Student: The target is the ATP synthase epsilon chain from Eubacteriales: MATFHLKIIAYDKIFYDDEAVSIVLPAVDGEIQIMANHEEYVIALKEGEVRITTPDGKMIPAVCGSGFVEVSSDNQVEVLVDTIERPEEIDVRRAREAKERVEERMRQHQSKMEYHRNAASLARAMARLKEANKYRH

The starting antibody Fv, numbered sequentially along each chain, is: VH: QVQLVQSGGGVVQPGRSLKLSCLASGYNFNAKLMNWVKQRPGRGLEWIGRIIPQYGELHYNQDFKDRFTISRDKSKNTLYLQMNSLRPEDTAVYYCARQKLITIYDWGQGTLVTVSS VL: DIQMTQSPSTLSASVGDRVTITCKASENINNRLSWYQQKPGKAPKLLIYGVSNLQTGVPSRFSGSGSGTDFTLTISSLQPDDFATYYCGQNSFRSSTFGQGTKVEVK

Tutor: Every structure and outcome here is predicted, and none comes from measurement.

Student: Could heavy I102→F with light N30→Y weaken the interaction?

Tutor: Yes, it is predicted to weaken it greatly. Heavy I102 rests against target I9 and L80, while light N30 hydrogen-bonds to the backbone of target A10 and K13. The variant has no reliable pose, so crowding by the larger rings is only a guess. The starting design remains our template.

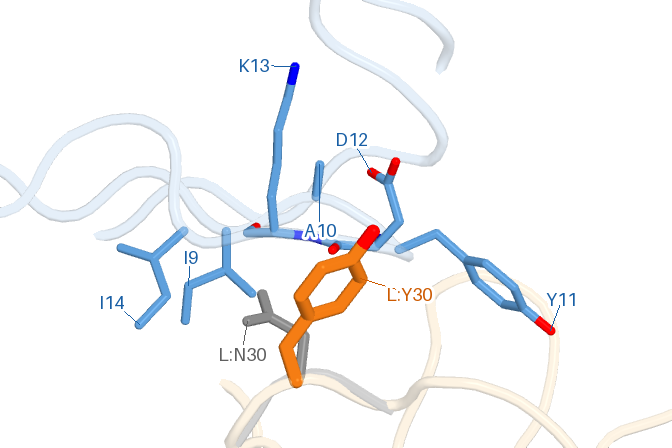
Light N30→Y is overlaid on the earlier pose near target A10 and K13, with the old side chain gray, the new one orange and the target blue. Only one of the repeated predictions is pictured each time, with dashes for its possible hydrogen bonds; only those that persist from model to model count as bonds in the text.

Student: Does light N30→G with light N31→D sacrifice binding strength?

Tutor: No, predicted strength is preserved. Glycine gives up the backbone hydrogen bonds, and light R32 loses its bond to target A10. The aspartate trades packing against target I14 for a salt bridge to target K7, which may compensate. The template is unchanged.

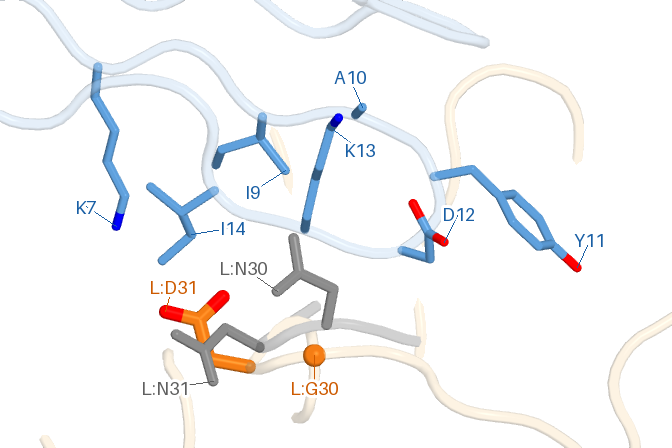
Light N30→G and N31→D are shown with target K7, A10, K13 and I14.

Student: How does heavy L33→T with light R32→P affect binding?

Tutor: Neutral, as modelled. Threonine leaves target F68 and only grazes V42, while proline loses the arginine's hold on target I9, A10 and Y11. New contacts, including a hydrogen bond from heavy Y55 to target D29, may offset this. Neither replacement is kept.

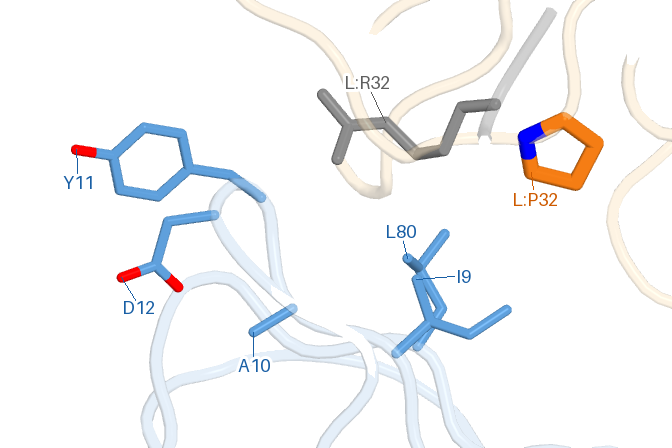
Light R32→P is shown beside target I9, A10 and Y11.

Student: With heavy L101→H, is binding tightened or loosened?

Tutor: Seemingly neither, by the prediction. Histidine retains the leucine's backbone bond to target E70 and adds hydrogen bonds to target S72 and E78. These may only repay the cost of taking a polar ring out of water. The template keeps leucine.

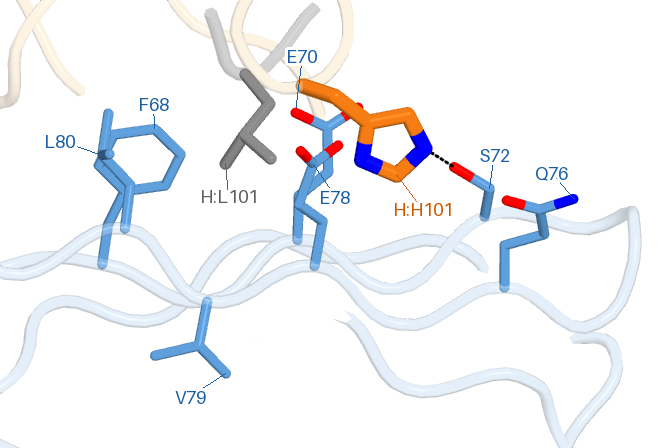
Heavy L101→H is shown among target E70, S72 and E78.

Student: Could heavy L33→Y with light S92→V weaken the interaction?

Tutor: Yes, severe weakening is expected. In the template, the leucine meets target F68 and the serine meets target Y11. Either spot might lack room for extra bulk, but the variant cannot be placed with confidence, so the cause is unclear. Both replacements are dropped.

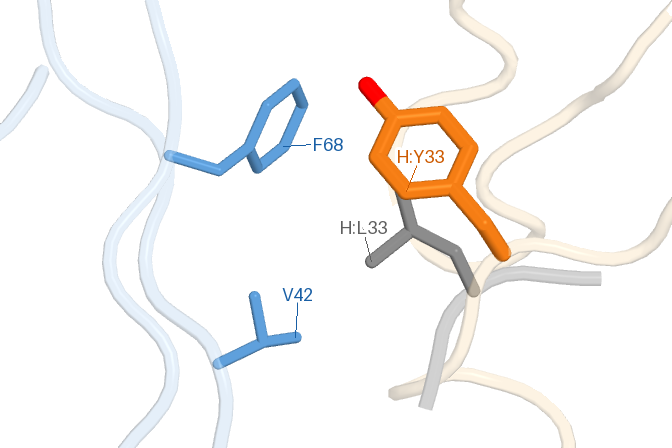
Heavy L33→Y is shown with target V42 and F68.

Student: Does heavy I102→V with light N30→R sacrifice binding strength?

Tutor: Yes, much of the predicted strength is lost. Valine shortens the side chain that reaches target I9 and L80, and a long, charged arginine supplants the small amide bonded to the target backbone. No trustworthy pose shows which matters more. The template stands.

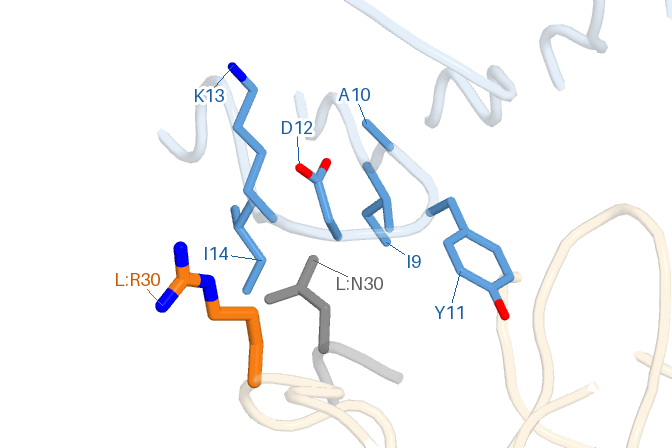
Light N30→R is shown near target A10, D12 and K13.

Student: What is the effect of light N30→L with light F93→V?

Tutor: Positive, and strongly so in the prediction. Leucine exchanges backbone hydrogen bonds for packing against target D12 and K13. Valine leaves target S66 and F68, keeps G67 and L80, and reaches V81 and D82. The smaller side chain may let the antibody settle differently, since heavy L33 now meets target V42, and heavy I52 and E57 meet target A44. Credit belongs to the pair, and this design becomes the template.

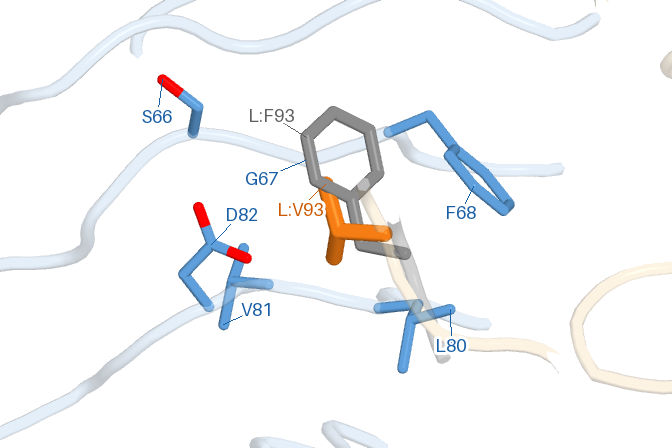
Light F93→V is shown with target G67, F68, L80, V81 and D82.

Student: With heavy A31→K and heavy Y55→N, is binding tightened or loosened?

Tutor: Loosened, by the look of the model. The alanine simply packs against target E40 and Y41, whereas lysine adds a salt bridge to target E39. However, asparagine touches target V28 in place of the tyrosine's hydrogen bond to target D29, and packing on target V42 and A44 thins. Those losses may outweigh the added charge pairing, and neither replacement is kept.

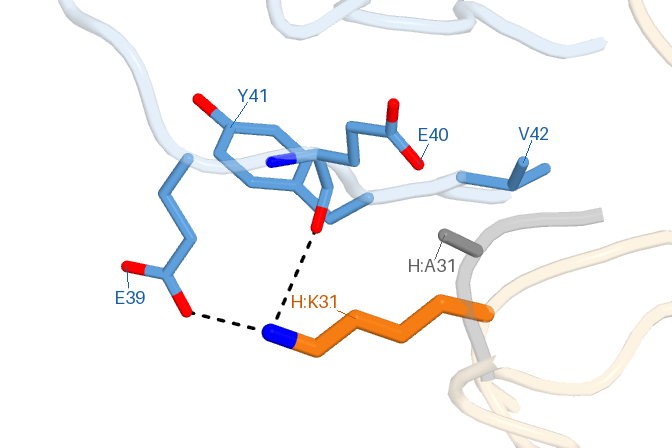
Heavy A31→K is shown beside target E39, E40 and Y41.

Student: Could light L30→R alone weaken the interaction?

Tutor: Yes, weaker binding is predicted. Arginine lies against target D12 and K13 as leucine does, and even bonds to the D12 backbone, but light R32 loses its bond to target A10. A positive charge may sit poorly between target K13 and light R32. Leucine stays.

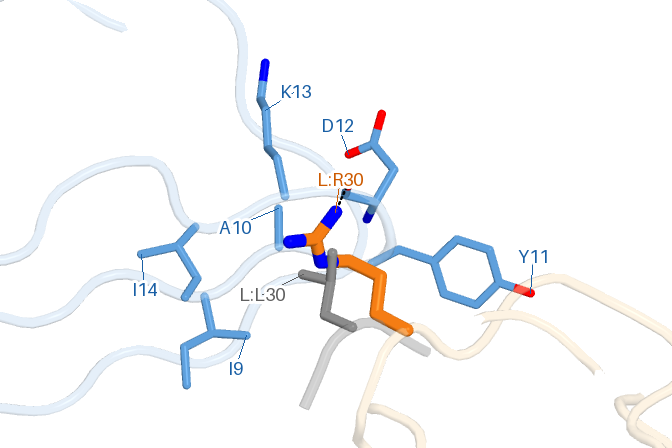
Light L30→R is shown with target A10, D12 and K13.

Student: Does heavy Q54→K with heavy Y105→E sacrifice binding strength?

Tutor: No, computed strength improves. The glutamine only brushes target V42, whereas lysine packs against target I43. Heavy N30 also gains a backbone-to-backbone hydrogen bond with target V42, and heavy L101 reaches target L80. Heavy position 105 has no lasting target contact before or after, though an indirect contribution is possible. Both replacements enter the template.

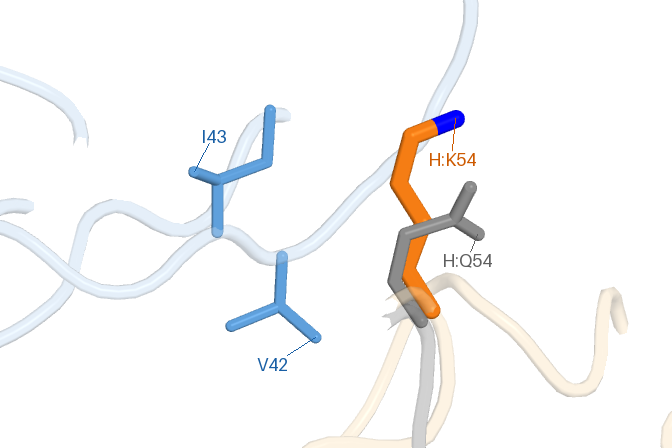
Heavy Q54→K is shown next to target V42 and I43.

Student: What does heavy L33→W with heavy Q99→V do to binding?

Tutor: Negative, by a large predicted margin. Leucine touches both target V42 and F68, but tryptophan keeps only F68. Valine, like the glutamine, hardly reaches the target. The pose shifts and the backbone bond from heavy N30 to target V42 disappears, perhaps because the large ring needs more room, though its effect is not isolated. The template is retained.

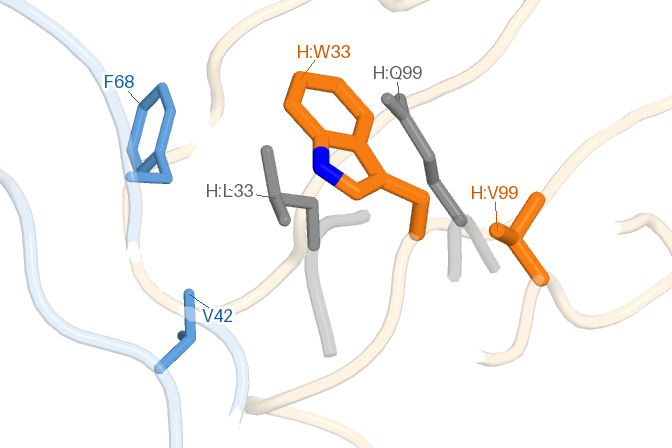
Heavy L33→W and Q99→V are shown with target V42 and F68.

Student: With heavy K32→Y, is binding tightened or loosened?

Tutor: Greatly loosened, according to the prediction. Lysine lies against target E70, while tyrosine hydrogen-bonds to target E40 instead. Heavy N30 and I52 both lose their hold on target V42. A flexible, positive side chain probably suits this acidic patch better than a rigid ring, and lysine stays.

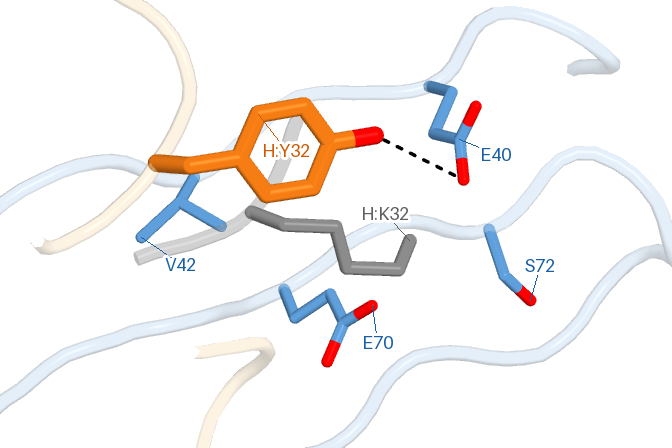
Heavy K32→Y is shown among target E40, V42 and E70.

Student: Could light E27→L with light R32→W weaken the interaction?

Tutor: Yes, it is expected to. The glutamate hydrogen-bonds to target Y11, and the arginine to the backbone of target A10 and Y11. Their replacements offer only packing, with tryptophan spreading over target I9, A10, Y11 and L80. The added surface apparently cannot make up for leaving those polar groups without partners. Neither is adopted.

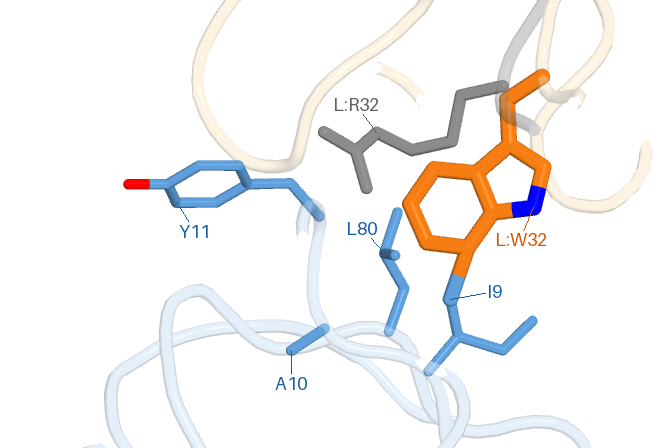
Light R32→W is shown with target I9, A10, Y11 and L80.

Student: Does heavy N30→W with light R94→K sacrifice binding strength?

Tutor: No, modelled strength holds. Heavy position 30 bonds to target V42 through its backbone, which tryptophan can do equally well. Lysine loses the arginine's salt bridge to target D82, so that bridge may be dispensable, or its loss offset. The template does not change.

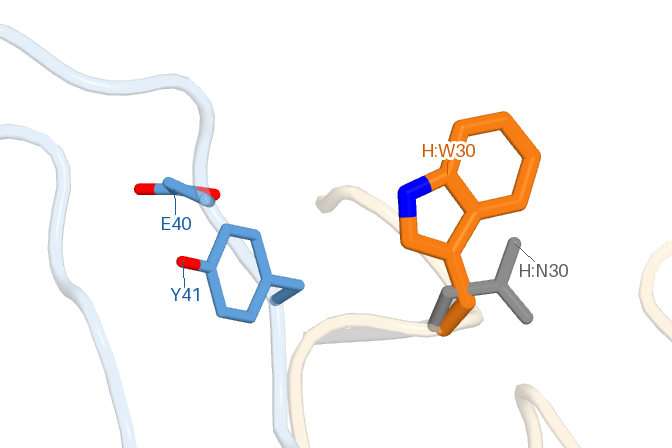
Heavy N30→W is shown near target E40 and Y41.

Student: What is the effect of heavy L101→H on the present template?

Tutor: Negative, the prediction says. Leucine now packs against target F68, E78, V79 and L80. Histidine hydrogen-bonds to target E78 but abandons the three hydrophobic partners. That may be why a replacement that is neutral in the starting design is costly here: there is more packing to lose. Leucine is retained.

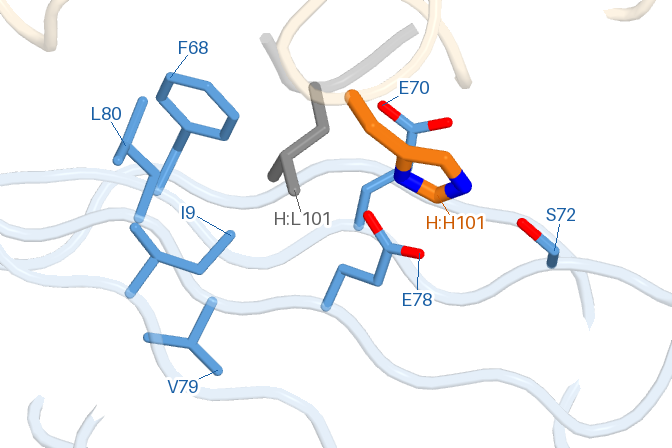
Heavy L101→H is shown with target F68, E78, V79 and L80.

Student: With heavy L101→Y, is binding tightened or loosened?

Tutor: Tightened, going by the model. Tyrosine keeps all the leucine's contacts, extends to target I9 and hydrogen-bonds to the backbone of target V79. Its broad ring seems well suited to this largely hydrophobic face of the target's strands. This design becomes the template.

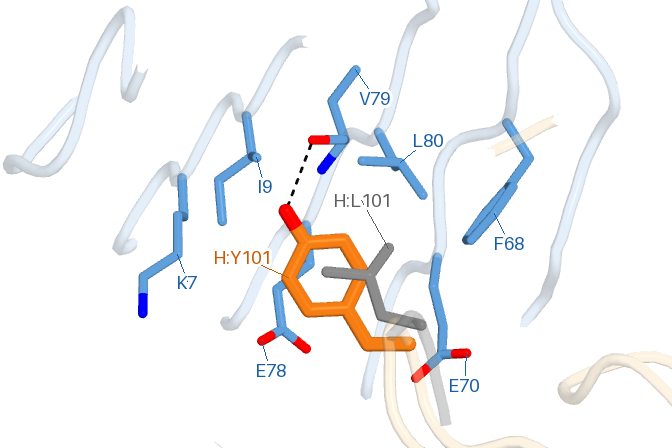
Heavy L101→Y is shown among target I9, F68, V79 and L80.

Student: Could heavy Y101→F weaken the interaction?

Tutor: Unlikely; predicted binding stays similar. Phenylalanine preserves the packing and loses only the hydrogen bond to target V79. This suggests that the ring, more than the hydroxyl, supplies the tyrosine's advantage. The template keeps tyrosine.

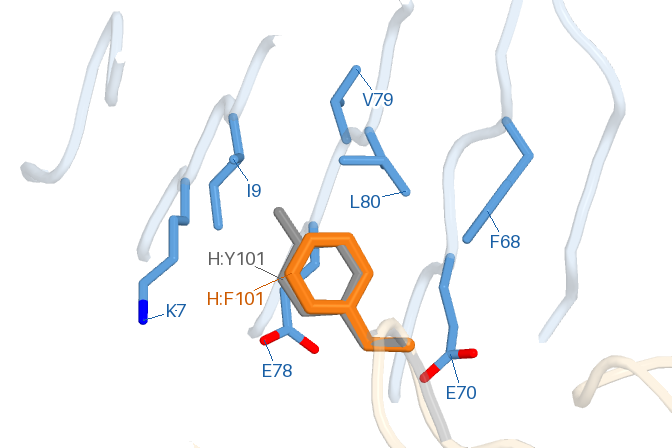
Heavy Y101→F is shown with target I9, F68, V79 and L80.

Student: Which design comes out best overall?

Tutor: The one carrying heavy Q54→K, L101→Y and Y105→E with light N30→L and F93→V, which is predicted to bind far better than the start. Its sequence is: VH: QVQLVQSGGGVVQPGRSLKLSCLASGYNFNAKLMNWVKQRPGRGLEWIGRIIPKYGELHYNQDFKDRFTISRDKSKNTLYLQMNSLRPEDTAVYYCARQKYITIEDWGQGTLVTVSS VL: DIQMTQSPSTLSASVGDRVTITCKASENILNRLSWYQQKPGKAPKLLIYGVSNLQTGVPSRFSGSGSGTDFTLTISSLQPDDFATYYCGQNSVRSSTFGQGTKVEVK

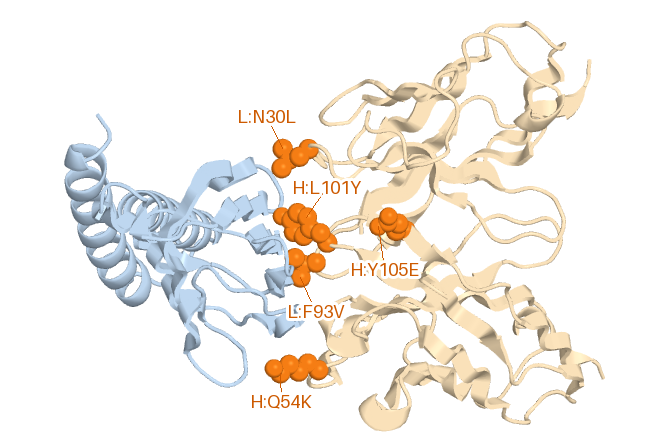
The whole final complex has the target in pale blue, the antibody in pale orange and the side chains that differ from the start as orange spheres.

Student: So what does this target want from a binder?

Tutor: The predictions favor hydrophobic cover for its strands. That means a tyrosine or phenylalanine at heavy 101 over target I9, F68 and L80, with compact aliphatic residues around it: heavy L33, I52 and I102, and light V93. Leucine at light 30 does well together with that valine, and better than arginine.

Around this core, they favor lysine at heavy 32 beside target E70, and a backbone bond from heavy 30 to target V42. Hydrogen bonds from heavy Y55 to target D29, and from light E27 and R32 to the target's A10 and Y11, also look worth keeping. That evidence comes from paired replacements, however, and one pair removes light R32 from the starting design at no predicted cost.

They disfavor tyrosine at heavy 32, and histidine at heavy 101 once the hydrophobic packing there is established. Designs with large rings at heavy 33 or changes at heavy 102 also fare badly, though always alongside another replacement. Above all, they discourage trading away good packing just to add a hydrogen bond or salt bridge.